Q: The target is a DUF6247 family protein from Nocardiopsis, possibly a single domain of it: MPADTPIIPQPEATPEALREAVSVLAPERLGEFQRELSRAEADQRASPGMQPLRVFSAKWSQFAALHRFPERSERMRSLEASLATEADPAKSREAIRAISDLLAEVDAEITFGARSARPNAH

The starting minibinder is: MTEEEMEEKIEDILDLIEEFEEEIKKLEKQPGKNSPKVIEKLIKLRPQEQFLIDLIEDFLEKLS

Predicted complex (target, then binder):
């Protein structure tokens, strides 16, 4: 079944919009969000070529893209639970690969959604 | 699940993490490593790798 109704729209990839998304989707992770933002801001001043603020934004955009759809959030939870209980090594490796594939799928949608949210000047 | 089974799962996740680390090192050694395209690839790889690292940490907590 495709995802029906997201809890929120995909946020802009800014710290302010991502903070709001985390506060709705997983308020228990706001502390982690803030610590990582502060670290990325410090790292950006020290090594701007590495683009740590963009990496920070990509991580939390991925988080929001995954969890704003309850079906995706449940699928990831189910894969993690399956991995935790699966005794067959081949099936365990399949679950690990499925987790990685879901992350890649989500990442591809973030890039597309971010472009759709920004007006493209011609 | 036995400790040996859990350790095998951690090793399988580590193998996938190593795939990401190898790709990151390859991109960082390219002559154009500071180009916008290479930097964008690095930015996309890091969150995926971190998710897997966090998954391992969750398993390690269960072993303790």
């Amino acid at each position: 079944m495709p995802a029906d109704t997201p809890i929120i729209p995909q946020p802009e990839a800014t710290p302010e919009a991502l903070r709001e998304a985390v506060s709705v989707l997983a308020p228990e992770r706001l502390g982690e969000f803030q610590r990582e933002l502060s670290r990325a801001e410090a790292d950006q001043r020290a090594s701007p070529g590495m683009q740590p603020l963009r990496v920070f934004s990509a991580k939390w955009s991925q988080f929001a893209a995954l969890h704003r759809f309850p079906e995706r959030s449940e699928r990831m939870r189910s894969l993690e639970a399956s991995l935790a209980t699966e005794a067959d090594p081949a099936k365990s490796r399949e679950a690990i690969r499925a987790i990685s594939d879901l992350l890649a799928e989500v990442d591809a949608e973030i890039t597309f959604g971010a472009r759709s949210a920004r007006p493209n000047a011609h | 699940m036995t400790e040996e089974e859990m350790e095998e799962k951690i090793e399988d996740i580590l193998d996938l993490i190593e795939e990401f680390e190898e790709e990151i090192k390859k991109l960082e050694k390219q002559p154009g490593k500071n180009s916008p395209k290479v930097i964008e690839k690095l930015i996309k790889l890091r969150p995926q790798e971190q998710f897997l690292i966090d998954l391992i940490e969750d398993f390690l907590e269960k072993l303790s």

A: All structures and binding effects described here are computed predictions, not laboratory measurements.

Q: What do R46H and L55V do in the binder's second helix?

A: They are predicted to destabilize the complex greatly, so the start remains the incumbent. Binder Arg46 rests against target Val55, and binder Leu55 against target Glu80 and Leu83. The shorter replacements only graze these partners, which suggests lost reach, though either could be responsible.

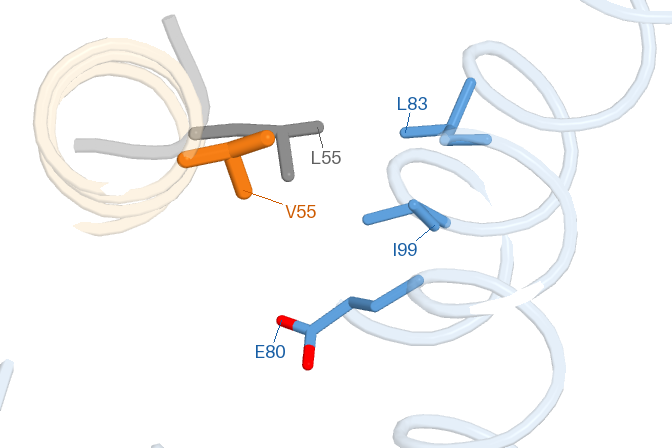
L55V near target Glu80, Leu83 and Ile99, with the old side chain gray, the new one orange and target residues blue. Each close-up shows one of several predicted models, with close polar atoms joined by dashes; the discussion ignores those that don't recur across predictions.

Q: And F59N, further along that helix?

A: Strong destabilization is predicted, and it is dropped. Binder Phe59 covers target Leu83 and Ala84, a nonpolar patch that probably suits a small amide poorly. The mutant has no reliable placement, so its contacts are unknown.

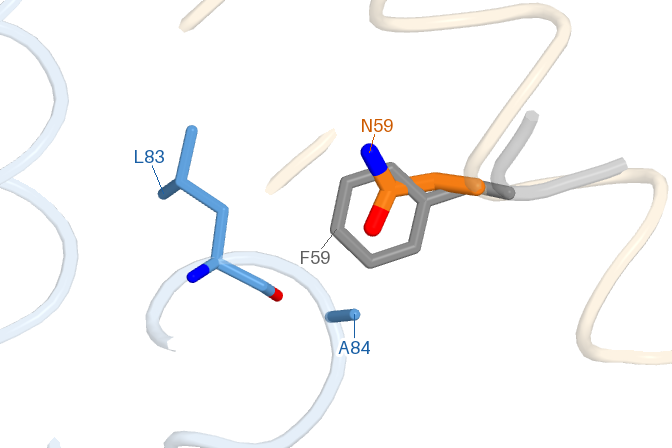
F59N beside target Leu83 and Ala84.

Q: How about E19S with I39T, one in each helix?

A: Predicted stability hardly changes, and the incumbent stays. Serine gives up the salt bridge to target Arg97, while threonine loosens the contact with target Gln51. Both interactions appear dispensable here.

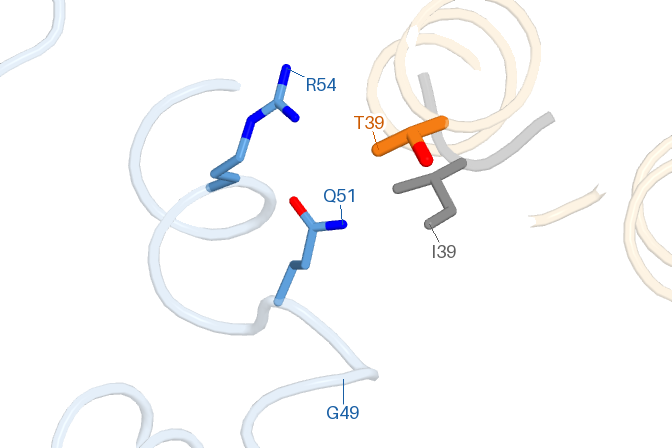
I39T near target Gly49, Gln51 and Arg54.

Q: What happens with Q48R, in the middle of the second helix?

A: This substitution is predicted to stabilize the complex and gives a new incumbent. Glutamine only brushes the target, whereas arginine lies along target Leu103, Ala104 and Asp107 and forms a salt bridge with the aspartate. A long stem ending in a positive charge seems well matched to nonpolar surface beside an acid.

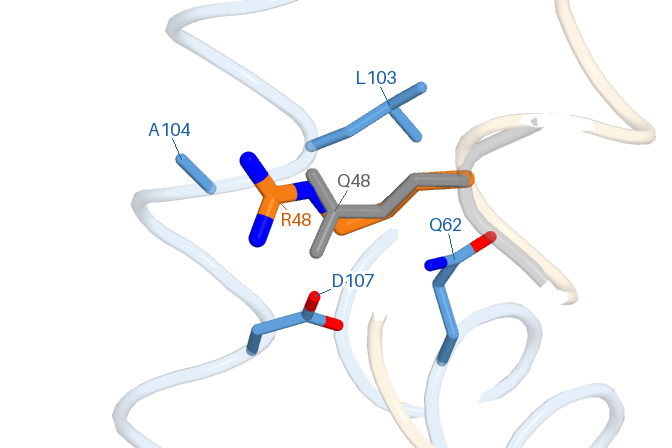
Q48R among target Gln62, Leu103, Ala104 and Asp107.

Q: What about F20Y in the first helix with K44Q in the second?

A: The pair is predicted to stabilize the complex, and both are carried forward. Binder Phe20 scarcely reaches target Ser100, but tyrosine's added hydroxyl allows a hydrogen bond to it. Binder Gln44 keeps lysine's hydrogen bond to the target's Asp107 backbone and trades contact with Ile110 and Phe112 for a hydrogen bond to Thr111. Either new bond could account for the gain.

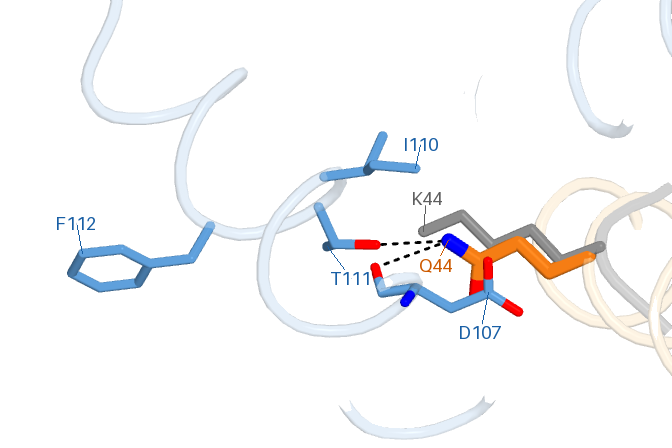
K44Q near target Asp107, Ile110, Thr111 and Phe112.

Q: How does F59L compare?

A: It is predicted to leave stability about level, and is not adopted. Leucine loses target Ala84 and only skims Leu83. Given the asparagine result, nonpolar character may matter more here than close contact.

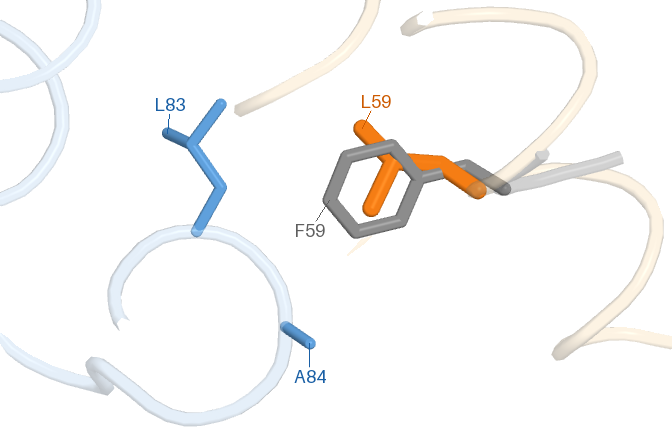
F59L beside target Leu83 and Ala84.

Q: And K9R and D12I in the first helix, plus E40H in the second?

A: These are predicted to destabilize the complex, so the incumbent stands. Arginine preserves lysine's hydrogen bonds to target Ser92 and the backbone of Leu83 and Glu86, and histidine gains one to target Thr111. Isoleucine spreads over target Pro89, Ser92, Arg93 and Ile96 but forfeits the salt bridge to Arg93. That loss, or binder Ile13 leaving target Ile96, may outweigh the gains.

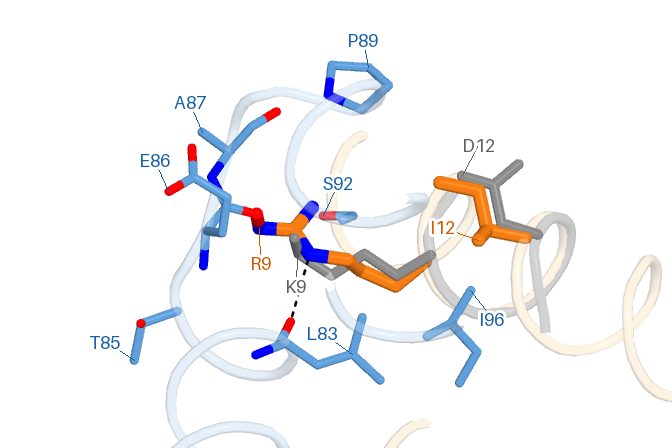
K9R and D12I near target Leu83, Glu86, Pro89, Ser92 and Ile96.

Q: What comes of I13Y with R48Y?

A: The prediction is severe destabilization, and both are discarded. The mutant cannot be positioned with confidence. A bulky ring may not fit where binder Ile13 meets target Ile96, and tyrosine cannot replace binder Arg48's charge opposite target Asp107.

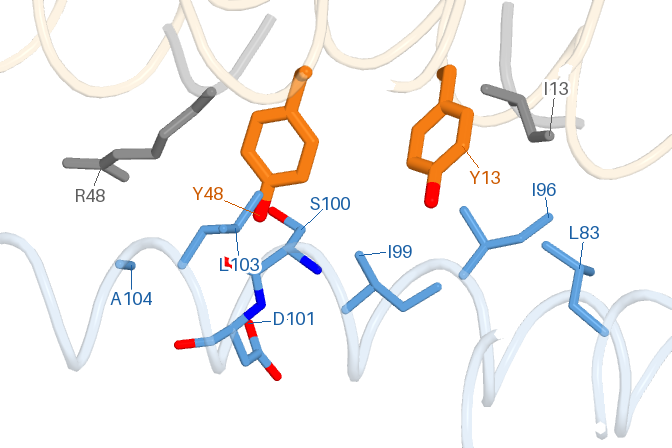
R48Y and I13Y laid onto the earlier design's pose, near target Leu83, Ile96, Leu103 and Ala104.

Q: Take M1L at the amino terminus, with I39Q and L55R in the second helix.

A: Predicted to stabilize the complex, this mutant becomes the incumbent. The binder's first residue shifts from target Ala84 to Thr85 and Ala87. Glutamine turns a faint contact with target Gln51 into a hydrogen bond, and arginine lies against target Leu83 where leucine met Glu80. Binder Glu8 also gains a salt bridge to target Arg93. No single substitution can be credited.

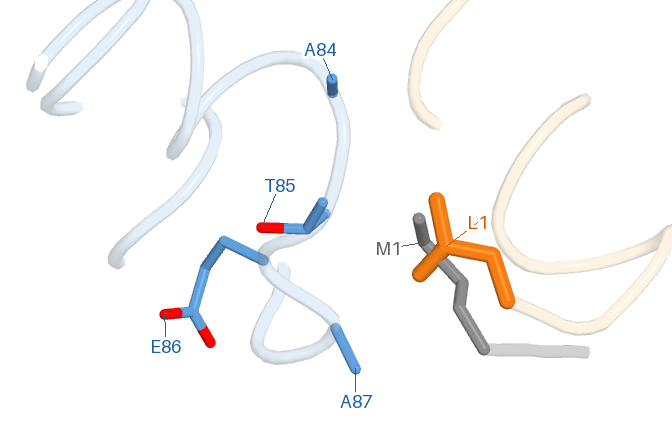
M1L near target Ala84, Thr85, Glu86 and Ala87.

Q: What do F51W and K62M do in the second helix?

A: They have little predicted effect, and neither is kept. Tryptophan retains phenylalanine's contacts with target Met76, Glu80 and Ile99 and adds Leu83, so a larger ring apparently fits without benefit. Binder position 62 makes no lasting contact either way.

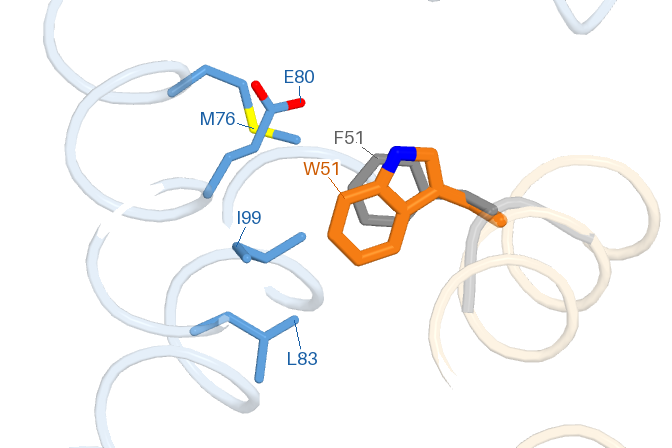
F51W among target Met76, Glu80, Leu83 and Ile99.

Q: And Q44N, R55Y and L63I, all in that helix?

A: Together they are predicted to destabilize the complex, leaving the incumbent in place. Asparagine, a carbon shorter than glutamine, loses the hydrogen bonds to target Thr111 and the Asp107 backbone, a plausible cause. Tyrosine keeps target Leu83, adds Ile99 and hydrogen-bonds to Glu80, while binder position 63 stays off the interface.

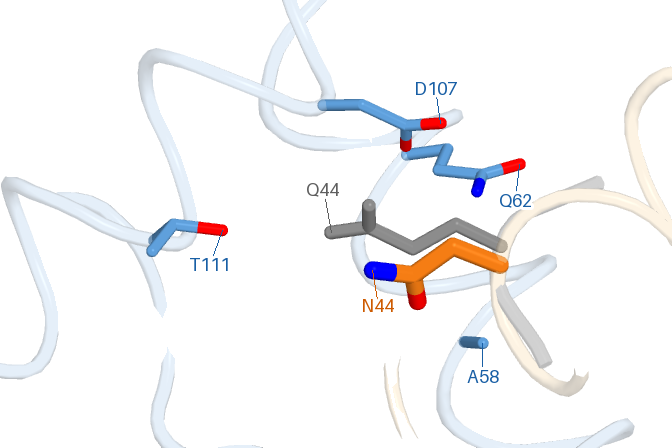
Q44N near target Ala58, Gln62, Asp107 and Thr111.

Q: How do E8K and I13K in the first helix fare with K37N in the second?

A: They are predicted to destabilize the complex sharply and are set aside. Lysine at binder position 8 loses target Pro89 and the salt bridge to Arg93. At binder position 13, lysine hydrogen-bonds to target Ser92 but abandons the nonpolar Leu83 and Ile96, and binder Lys9 loses hydrogen bonds too. These disruptions probably matter more than asparagine losing a marginal contact with target Arg115.

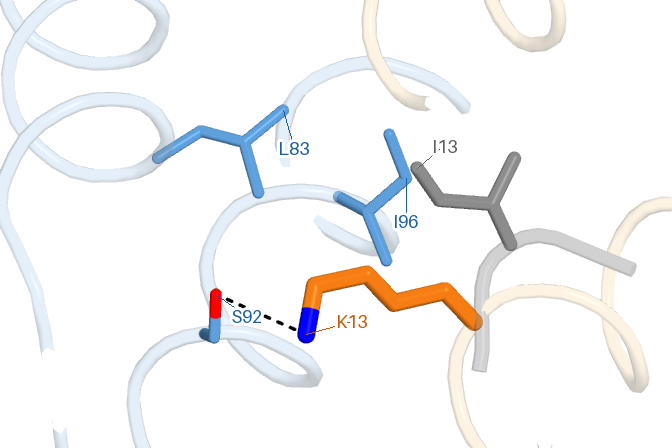
I13K near target Leu83, Ser92 and Ile96.

Q: What about E5K in the first helix, with E40L and I43T in the second?

A: Predicted stability is essentially unchanged, as is the incumbent. Lysine gains a hydrogen bond to the target's Ala87 backbone, while leucine touches target Thr111 without glutamate's hydrogen bond. Threonine keeps target Arg54 and Val55 but loses Gln51. These small trades may cancel.

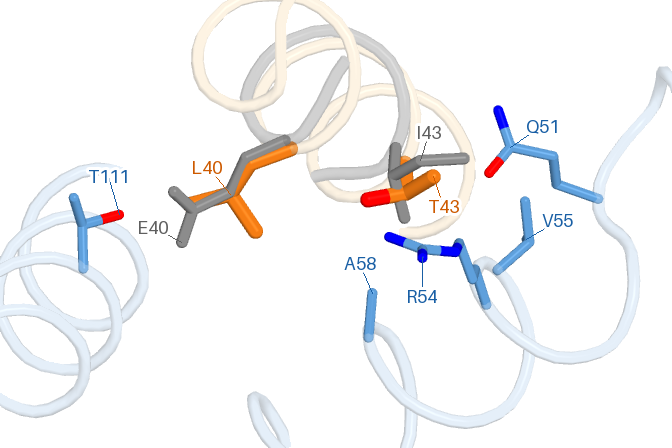
I43T and E40L near target Gln51, Arg54, Val55 and Thr111.

Q: And E5L, E19Y and R48M?

A: A large destabilization is predicted, so none is retained. Leucine settles against target Ala87, and tyrosine loses the Arg97 salt bridge, which seemed expendable earlier. Methionine still covers target Leu103 and Ala104 but cannot form a salt bridge with Asp107. That is the likeliest cause, although other contacts also slip.

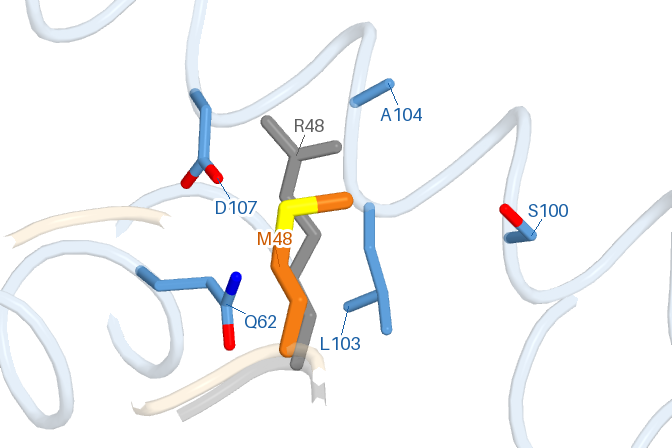
R48M near target Leu103, Ala104 and Asp107.

Q: What does F59W do?

A: It is predicted to destabilize the complex markedly, and phenylalanine stays. Tryptophan touches target Leu83 as well as Ala84, but binder Arg55 loses Leu83. The larger ring may crowd its neighbor, though the contacts do not fully explain so large a drop.

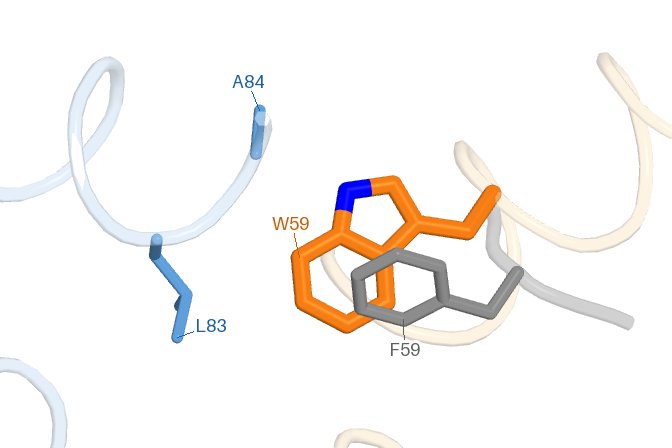
F59W beside target Leu83 and Ala84.

Q: And Q50L, in the second helix?

A: No appreciable change is predicted, and the incumbent holds. Glutamine makes no persistent contact and leucine merely grazes target Val55, so the position seems peripheral.

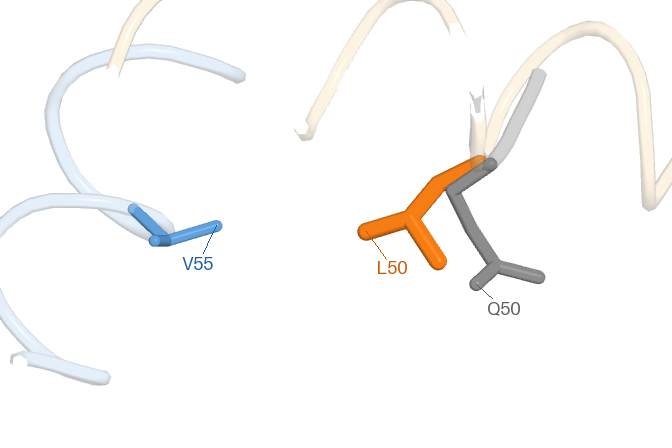
Q50L near target Val55.

Q: What about K37W, Q44T and P47N, in the same helix?

A: This mutant is predicted to destabilize the complex and is not kept. Tryptophan finds no partner, and threonine touches target Asp107 without glutamine's hydrogen bonds. Binder Pro47 nestles among target Val55, Ala58, Lys59 and Gln62, whereas asparagine keeps only Lys59. Either loss could explain the result.

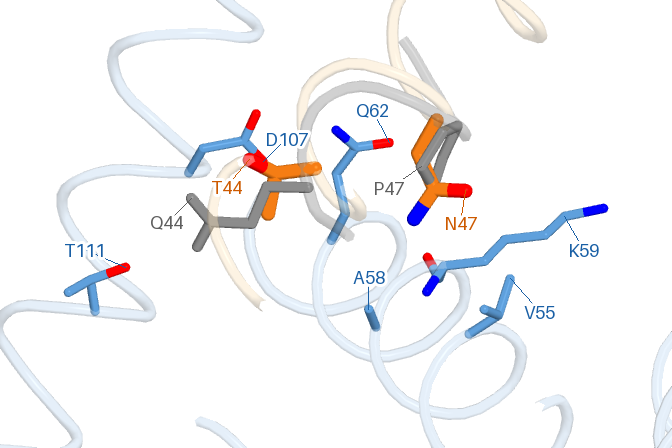
P47N and Q44T near target Val55, Ala58, Lys59, Gln62, Asp107 and Thr111.

Q: Which design is best overall?

A: The incumbent carrying M1L, F20Y, I39Q, K44Q, Q48R and L55R has a confidently modelled interface and is predicted to form a far more stable complex than the start: LTEEEMEEKIEDILDLIEEYEEEIKKLEKQPGKNSPKVQEKLIQLRPREQFLIDRIEDFLEKLS

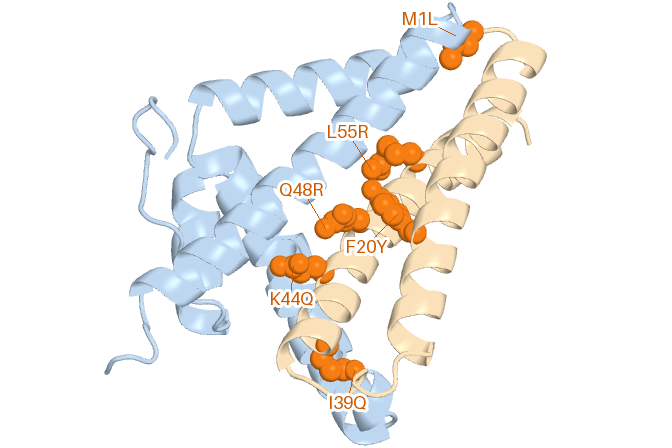
The final complex, with the target pale blue, the binder pale orange and side chains that differ from the start as orange spheres.

Q: What does this target want from a binder?

A: The predictions most clearly favor arginine at binder position 48, reaching past target Leu103 and Ala104 to Asp107, and a medium-sized nonpolar residue at 59, near target Ala84. There, phenylalanine or leucine serves, while asparagine and tryptophan are best avoided.

Combined substitutions give less certain support. In the binder's first helix, the predictions favor acids at 8 and 12 facing target Arg93, isoleucine at 13 against target Leu83 and Ile96, and tyrosine at 20 for target Ser100. In the second, they favor glutamines at 39 and 44 for hydrogen bonds to target Gln51, Asp107 and Thr111, compact proline at 47, an aromatic ring at 51 by target Met76 and Ile99, and a long side chain at 55 reaching target Leu83. They disfavor shortening position 44, putting charge or extra bulk at 13, and giving up the salt bridges to target Arg93 or Asp107.